Substitutions in a minibinder against a Kanagawavirus endonuclease

The binder covers a surface of the Kanagawavirus endonuclease formed by its largely hydrophobic N-terminal strand, a neighbouring tryptophan, and a helix rich in lysine and arginine. The starting design, 94 residues long, lays its fourth strand along the target strand and sets its acidic first helix against the basic one.

Target sequence: MKIILMYTPPHISNLGTKFEYEHKAIWELFIDTESKTNLPFGHVDIFTFHTRPTKRQIRQAKKQHRKNVVESIELREWEDSWEGIHCDIIGL

Starting binder sequence: SIEVTVSVDENGKLSIFIKSEDGAPGLVTVDDDGRIIMIYYGDDDEDDDELYDSFLSLEDVYIEISKVFKDNPDLAARYTVTLDDDGNLTITPN

Each candidate is made from, and compared with, the parent, meaning the best design so far. All structures and all changes in binding come from computation, not measurement. Target residues are marked as such, and all others belong to the binder.

1. Arg35Lys, Ile39Trp and Asp49Glu leave the binder's predicted hold on the target tighter than the parent's. Position 35 moves from target Thr8 and Pro9 to target Met6, while Trp39 keeps the contact with target Ile4. The longer Glu49 pairs with target Lys55 instead of target Arg59. Met38 and Tyr40 gain backbone hydrogen bonds to target Leu5 and Ile3, suggesting better strand pairing. All three substitutions are carried forward.

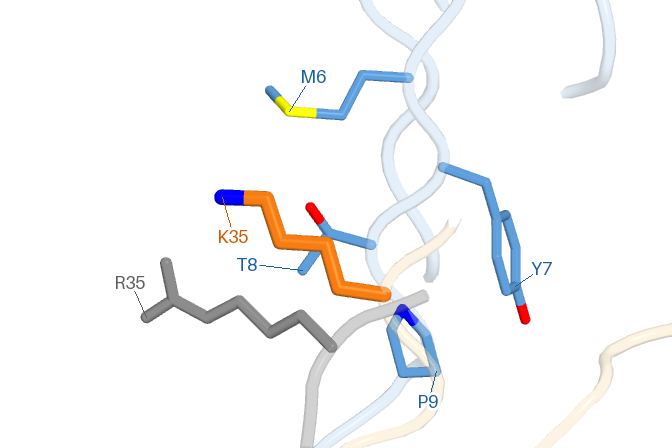
Arg35Lys beside target Met6, Thr8 and Pro9, with the old side chain gray, the new one orange and target residues blue. Only one of the repeated predictions is pictured each time, with dashes for its possible hydrogen bonds; some don't hold up in repeat predictions, and the text doesn't count them.

2. The interaction made by the Asp33Thr, Gly34Ala and Leu89Ser candidate is predicted to lose much of the parent's strength. In the parent, Asp33 and Gly34 only graze target Pro9, and Leu89 makes a backbone hydrogen bond to target Tyr7. The candidate cannot be placed reliably on the target, so its contacts offer no explanation. The parent stays.

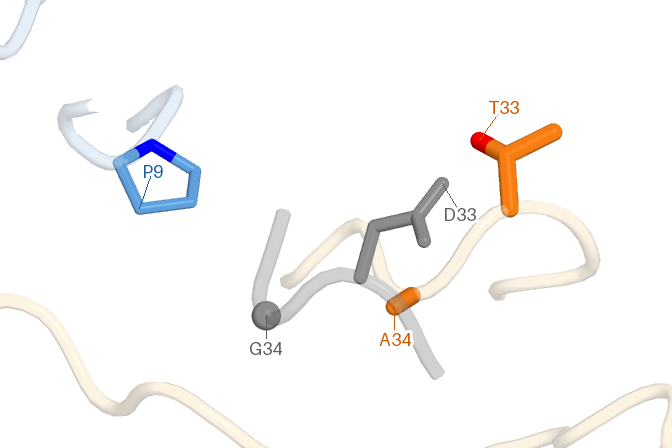
Asp33Thr and Gly34Ala near target Pro9, with the candidate laid onto the parent's pose.

3. With Gly26Val, Met38Leu and Asn88Thr, computed binding improves. The binder shifts: Met38 paired with the backbone of target Leu5, whereas Leu38 pairs with target Tyr7 and also packs against it, taking over from Ile36. Trp39 moves from target Ile4 to target Met6. Val26 makes no lasting contact, and Thr88 stays on target Pro10. The new strand register may account for the gain, and this candidate becomes the parent.

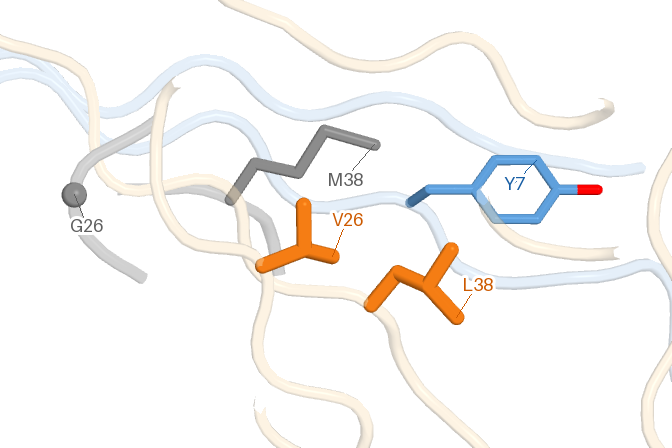
Met38Leu and Gly26Val with target Tyr7, the earlier binder laid onto the new pose.

4. The Lys35Arg and Leu58Val candidate is expected to be less able to bind the target. Arg35 gains a hydrogen bond to target His11 but leaves target Thr8. The shorter Val58 keeps target Trp27 while losing target Tyr7, and Leu51 loses target Ile3. Reduced hydrophobic packing may outweigh the new bond. Neither substitution is kept.

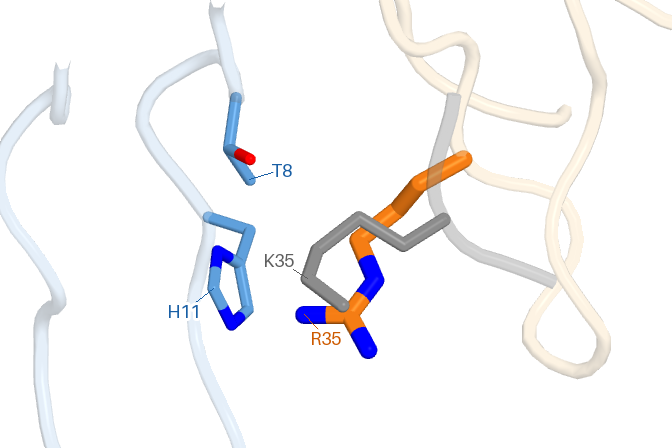
Lys35Arg with target Thr8 and His11.

5. With Lys35Arg and Glu49Asp installed, the binder is predicted to be about equivalent to the parent. Arg35 again trades target Thr8 for a hydrogen bond to target His11. Asp49 gives up packing and a salt bridge with target Lys55 and pairs with target Arg59. These exchanges may roughly balance, and the parent is retained.

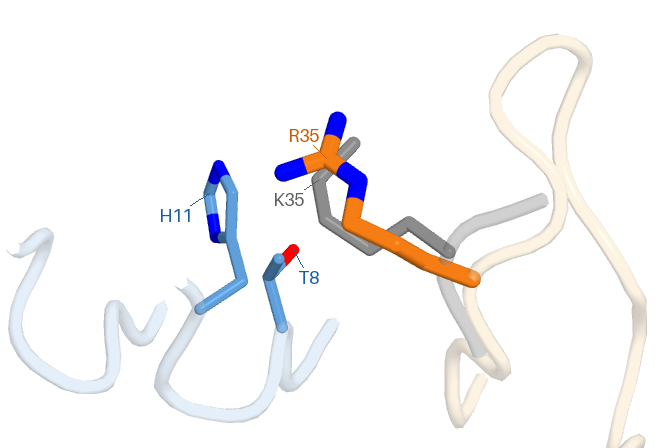
Target Thr8 and His11 around Lys35Arg.

6. Asp53Glu, Phe55Met and Thr90Ser leave the modelled hold looser. Glu53 preserves the salt bridge to target Lys55, and position 90 remains peripheral. Met55 lies against target Leu5 and Arg52, but the backbone hydrogen bonds from positions 55 and 56 to that arginine disappear, as does the contact of Asp44 with target Met1. Poorer loop anchoring is a possible cause. The candidate is set aside.

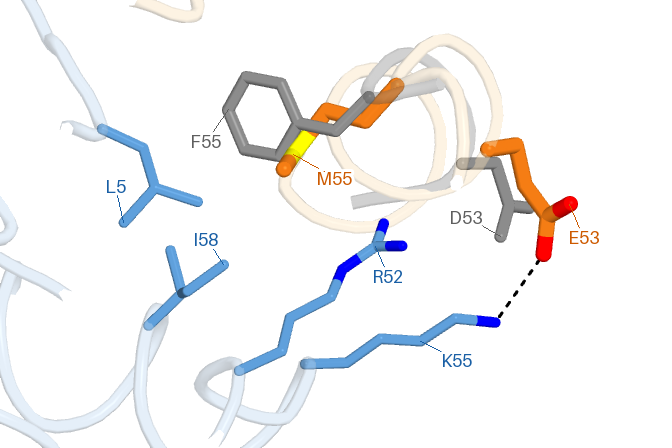
Phe55Met and Asp53Glu with target Leu5, Arg52 and Lys55.

7. The Leu38Gln, Glu46Phe and Leu56Met candidate loses predicted binding strength against the parent. The polar Gln38 gives up backbone pairing and packing with target Tyr7 and merely brushes target Leu5 and Met6. Leu89 also leaves target Tyr7, and Leu51 leaves target Ile3. Contacts at positions 46 and 56 are unchanged, which points to position 38 without isolating it. The parent stands.

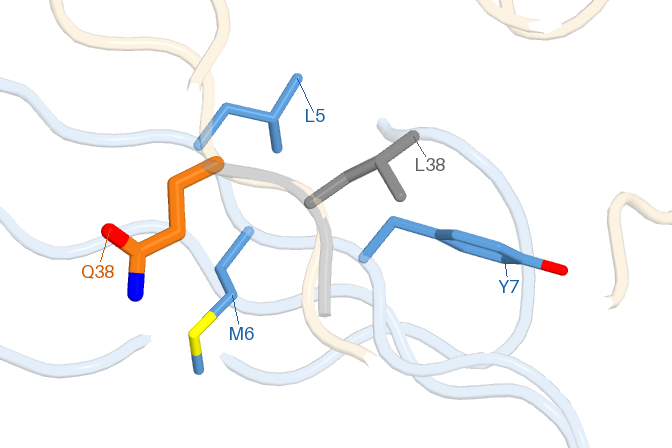
Leu38Gln with target Leu5, Met6 and Tyr7.

8. In the case of Gly42Phe, Leu58Ala and Leu89Ile, computed binding suffers greatly. Phe42 keeps the backbone bond to target Ile3 and adds packing on target Ile3 and Ile58, but the binder shifts. Ala58 no longer reaches target Trp27, and Ile89 detaches from target Tyr7. New polar contacts to target Arg52 and Arg59 apparently cannot offset losses at these aromatic residues. Nothing is carried forward.

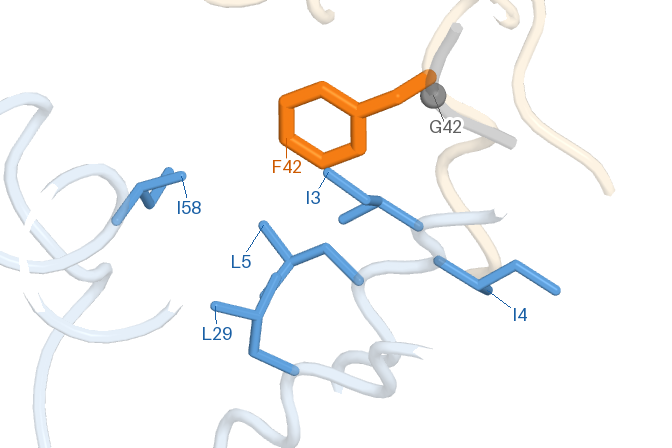
Gly42Phe with target Ile3, Leu5, Leu29 and Ile58.

9. Tyr40Val, Leu51Glu and Tyr52Trp are expected to leave the binder far less able to bind. Val40 retains backbone pairing but lacks the ring that rested on target Leu5 and Trp27. The charged Glu51 leaves target Ile3, and Trp52 moves there from target Thr54 and Lys55. Asp48 also loses its salt bridge to target Lys62. Lost hydrophobic cover plausibly contributes, and the parent is kept.

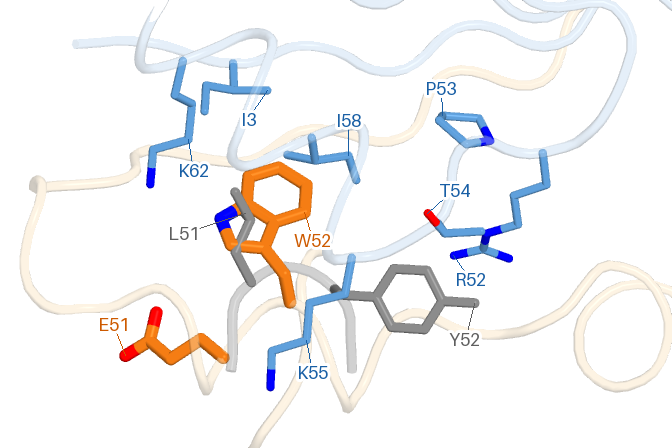
Tyr52Trp and Leu51Glu with target Ile3, Thr54, Lys55 and Lys62.

10. With Tyr40Glu and Tyr52His installed, the binder is predicted to be markedly inferior. Glu40 stays on target Leu5 and gains a salt bridge to target Arg52, but loses target Trp27. His52 keeps the tyrosine's contacts and adds target Ile58, while Leu89 stops packing against target Tyr7. A charge pair seems a poor replacement for aromatic packing here. The parent is unchanged.

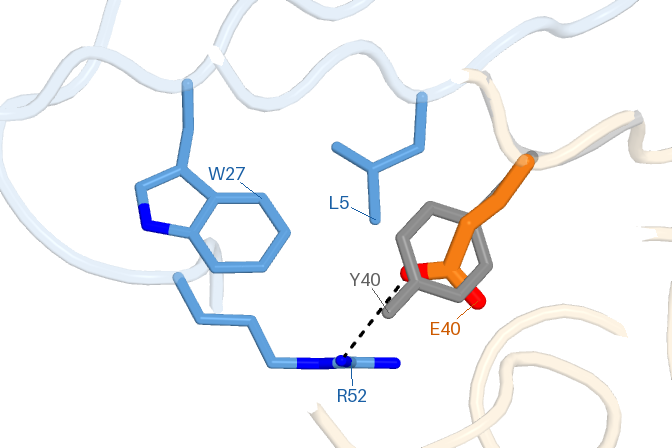
Tyr40Glu with target Leu5, Trp27 and Arg52.

11. Lys35Arg, Tyr52Leu and Phe55Ala make the computed hold tighter. Leu52 exchanges target Thr54 and Lys55 for target Ile58 and a backbone hydrogen bond to target Arg52. Ala55 loses target Leu5 but keeps its own backbone bond, and Arg35 bonds to target His11. Asp48 moves from target Arg59 and Lys62 to target Ile3, Glu49 reaches target Ile58, and Ile37 meets target Thr8. The smaller side chains may let the first helix settle differently. This candidate becomes the parent.

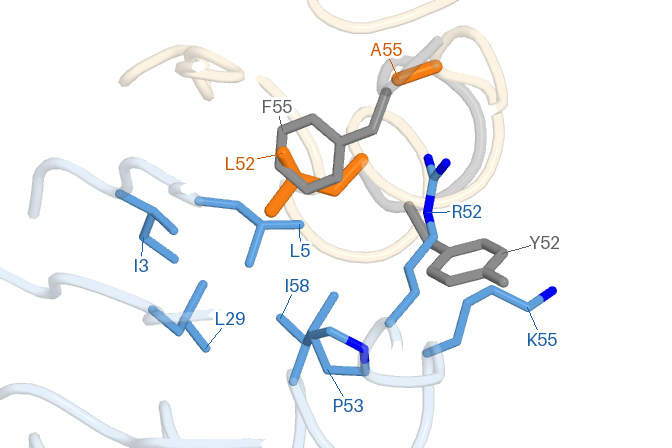
Tyr52Leu and Phe55Ala with target Leu5, Arg52, Lys55 and Ile58.

12. The interaction made by the Leu38Val, Tyr40Phe and Gly42Gln candidate is modelled as weaker than the parent's. All three positions keep their backbone pairing, Val38 still meets target Tyr7, and Phe40 covers target Leu5 and Trp27 while adding target Arg52. The contacts do not explain the decline. The parent remains.

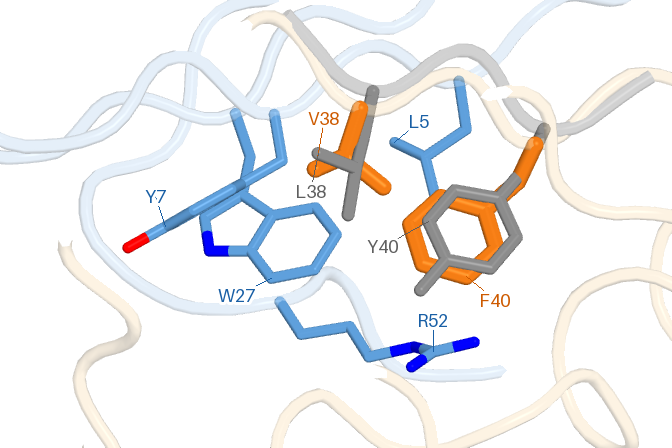
Tyr40Phe and Leu38Val with target Leu5, Tyr7, Trp27 and Arg52.

13. With Leu38Met, Tyr40Thr and Glu49Arg, predicted binding suffers severely. Met38 preserves the leucine's contacts, but Thr40 loses packing on target Leu5 and Trp27. Glu49 formed salt bridges with target Arg59 and Lys62, whereas Arg49 makes no stable contact, probably because the basic helix repels it. The bond from Arg35 to target His11 also goes. None of the substitutions is kept.

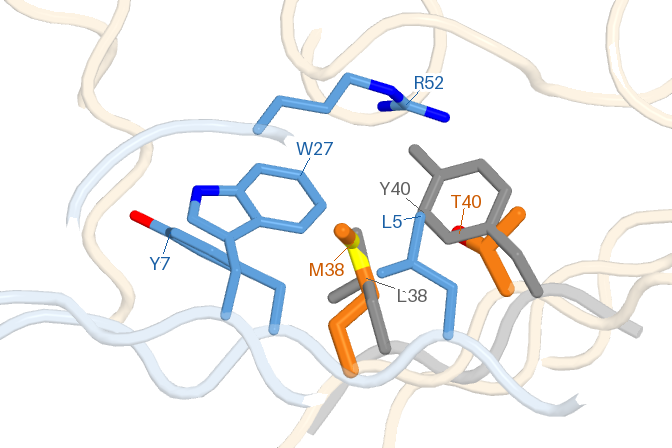
Tyr40Thr and Leu38Met with target Leu5, Tyr7 and Trp27.

14. The Leu38Val, Tyr40Asp and Ile91Val candidate is expected to be much less able to bind. No dependable bound arrangement emerges. Ile91 was marginal in the parent, whereas Tyr40 covered target Leu5 and Trp27, so a short acid at that hydrophobic site is a reasonable, unproven suspect. The parent stays.

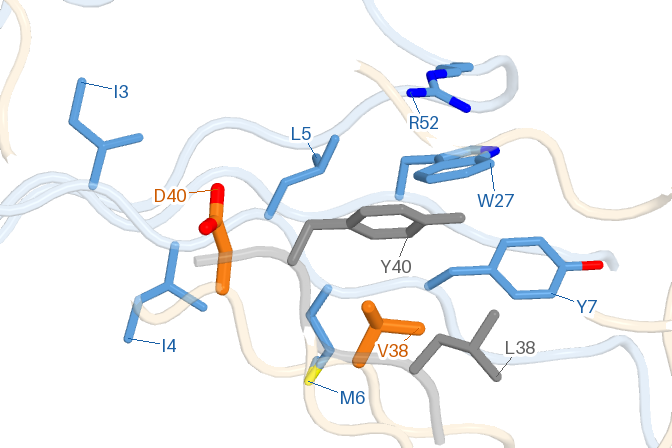
Tyr40Asp and Leu38Val laid onto the parent's pose, with target Leu5, Tyr7 and Trp27.

15. With Ile36Val, Ala55Gly and Ile91Tyr installed, the binder is computed to be far inferior. Val36 remains at the fringe, and Tyr91 loses a faint contact with target Pro9. Gly55 and Leu56 lose their backbone bonds to target Arg52, perhaps because glycine loosens the loop, and Leu89 loses its bond to target Tyr7. The candidate is dropped.

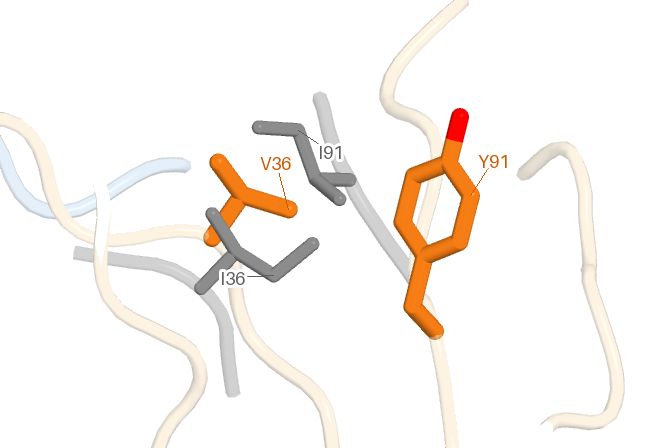
Ile36Val and Ile91Tyr, with no target residue near enough to draw.

16. Leu38Phe, Trp39Ile and Glu49Asp leave the predicted hold much looser. In the parent, these positions engage target Tyr7, target Met6 and the basic helix, respectively. The candidate's placement is too uncertain to assign contacts, so crowding by the larger Phe38 is only a conjecture. The parent is retained.

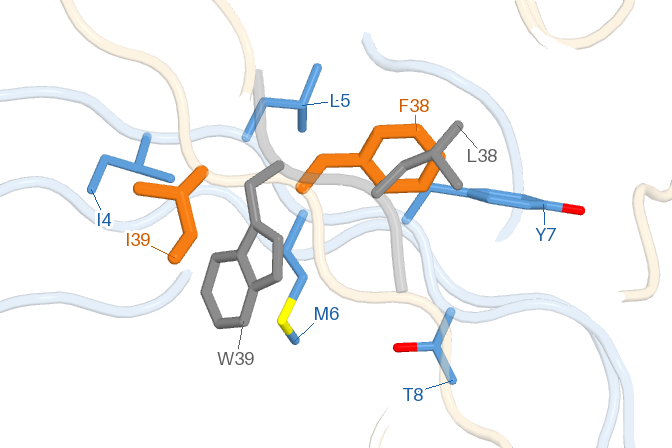
Leu38Phe and Trp39Ile laid onto the parent's pose, with target Met6 and Tyr7.

17. The interaction made by the Ile36Leu, Leu38Pro and Leu56Ile candidate is predicted to weaken sharply, and no trustworthy complex results. Proline lacks an amide hydrogen and fits strands poorly, so it may break the pairing that Leu38 made with target Tyr7. Effects at position 36, near target Pro9, and position 56, formerly bonded to target Arg52, cannot be separated from this. The parent stands.

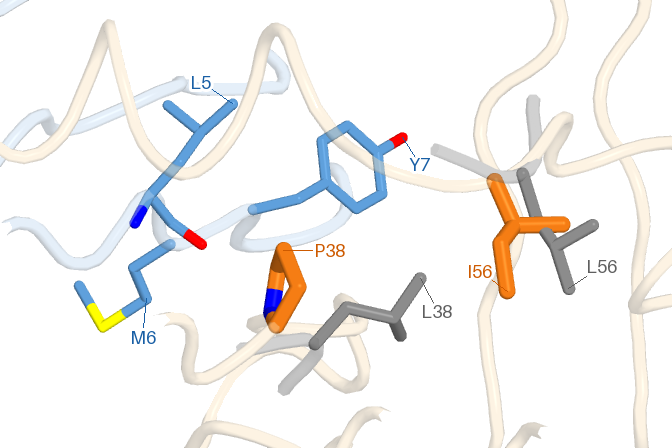
Leu38Pro and Leu56Ile laid onto the parent's pose, with target Leu5, Met6 and Tyr7.

18. In the case of Asp44Glu and Leu58Val, computed binding improves. The longer Glu44 packs against target Met1 and Lys2, which aspartate only skimmed. Val58 keeps both target Tyr7 and Trp27, unlike in candidate 4, which may be why it is tolerated here. Thr88 moves from target Pro10 to target Pro9, while Glu49 loses its salt bridge to target Arg59 and Leu56 its bond to target Arg52. Both substitutions are kept.

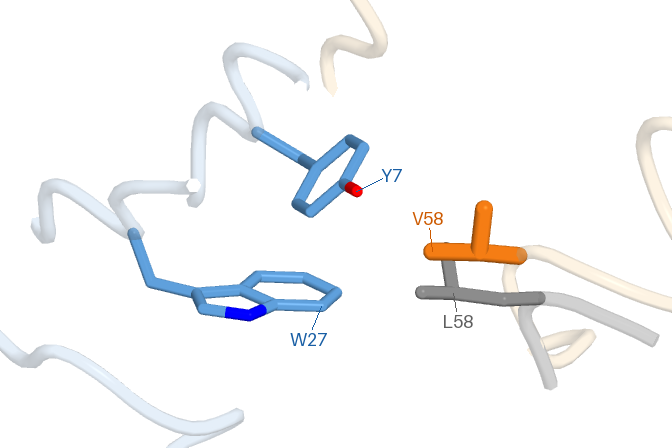
Leu58Val with target Tyr7 and Trp27.

Candidate 18 is the best design overall, with a confidently modelled interface and far better predicted binding than the start. It carries Gly26Val, Met38Leu, Ile39Trp, Asp44Glu, Asp49Glu, Tyr52Leu, Phe55Ala, Leu58Val and Asn88Thr, and position 35 has returned to arginine.

Final binder sequence: SIEVTVSVDENGKLSIFIKSEDGAPVLVTVDDDGRIILWYYGDEDEDDEELLDSALSVEDVYIEISKVFKDNPDLAARYTVTLDDDGTLTITPN

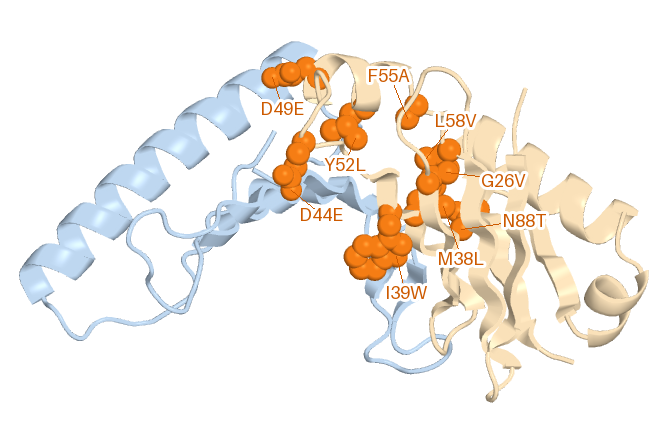
The final complex, with the target pale blue, the binder pale orange and side chains that differ from the start as orange spheres.

Because substitutions always come in groups, preferences at single positions are inferences. The predictions favor a binder strand that pairs with the target's N-terminal strand, with positions 38, 40 and 42 bonded to the backbone of target Tyr7, Leu5 and Ile3. The favored side chains are leucine at 38, tyrosine at 40 over target Leu5 and Trp27, and glycine at 42. Trp39 covers target Met6, and position 58 suits an aliphatic residue that reaches both target Tyr7 and Trp27.

Around this core, the predictions favor acidic residues facing the basic helix, notably Glu49, together with Glu44 at the target's N-terminus and Arg35 or Lys35 beside target His11. Leu52 and Ala55 suffice where aromatic residues once stood, with their backbones bonded to target Arg52. The predictions disfavor proline or glutamine at 38, small or acidic residues at 40, a positive charge at 49, glycine at 55 and alanine at 58, and both candidates that replace Leu89 fare poorly.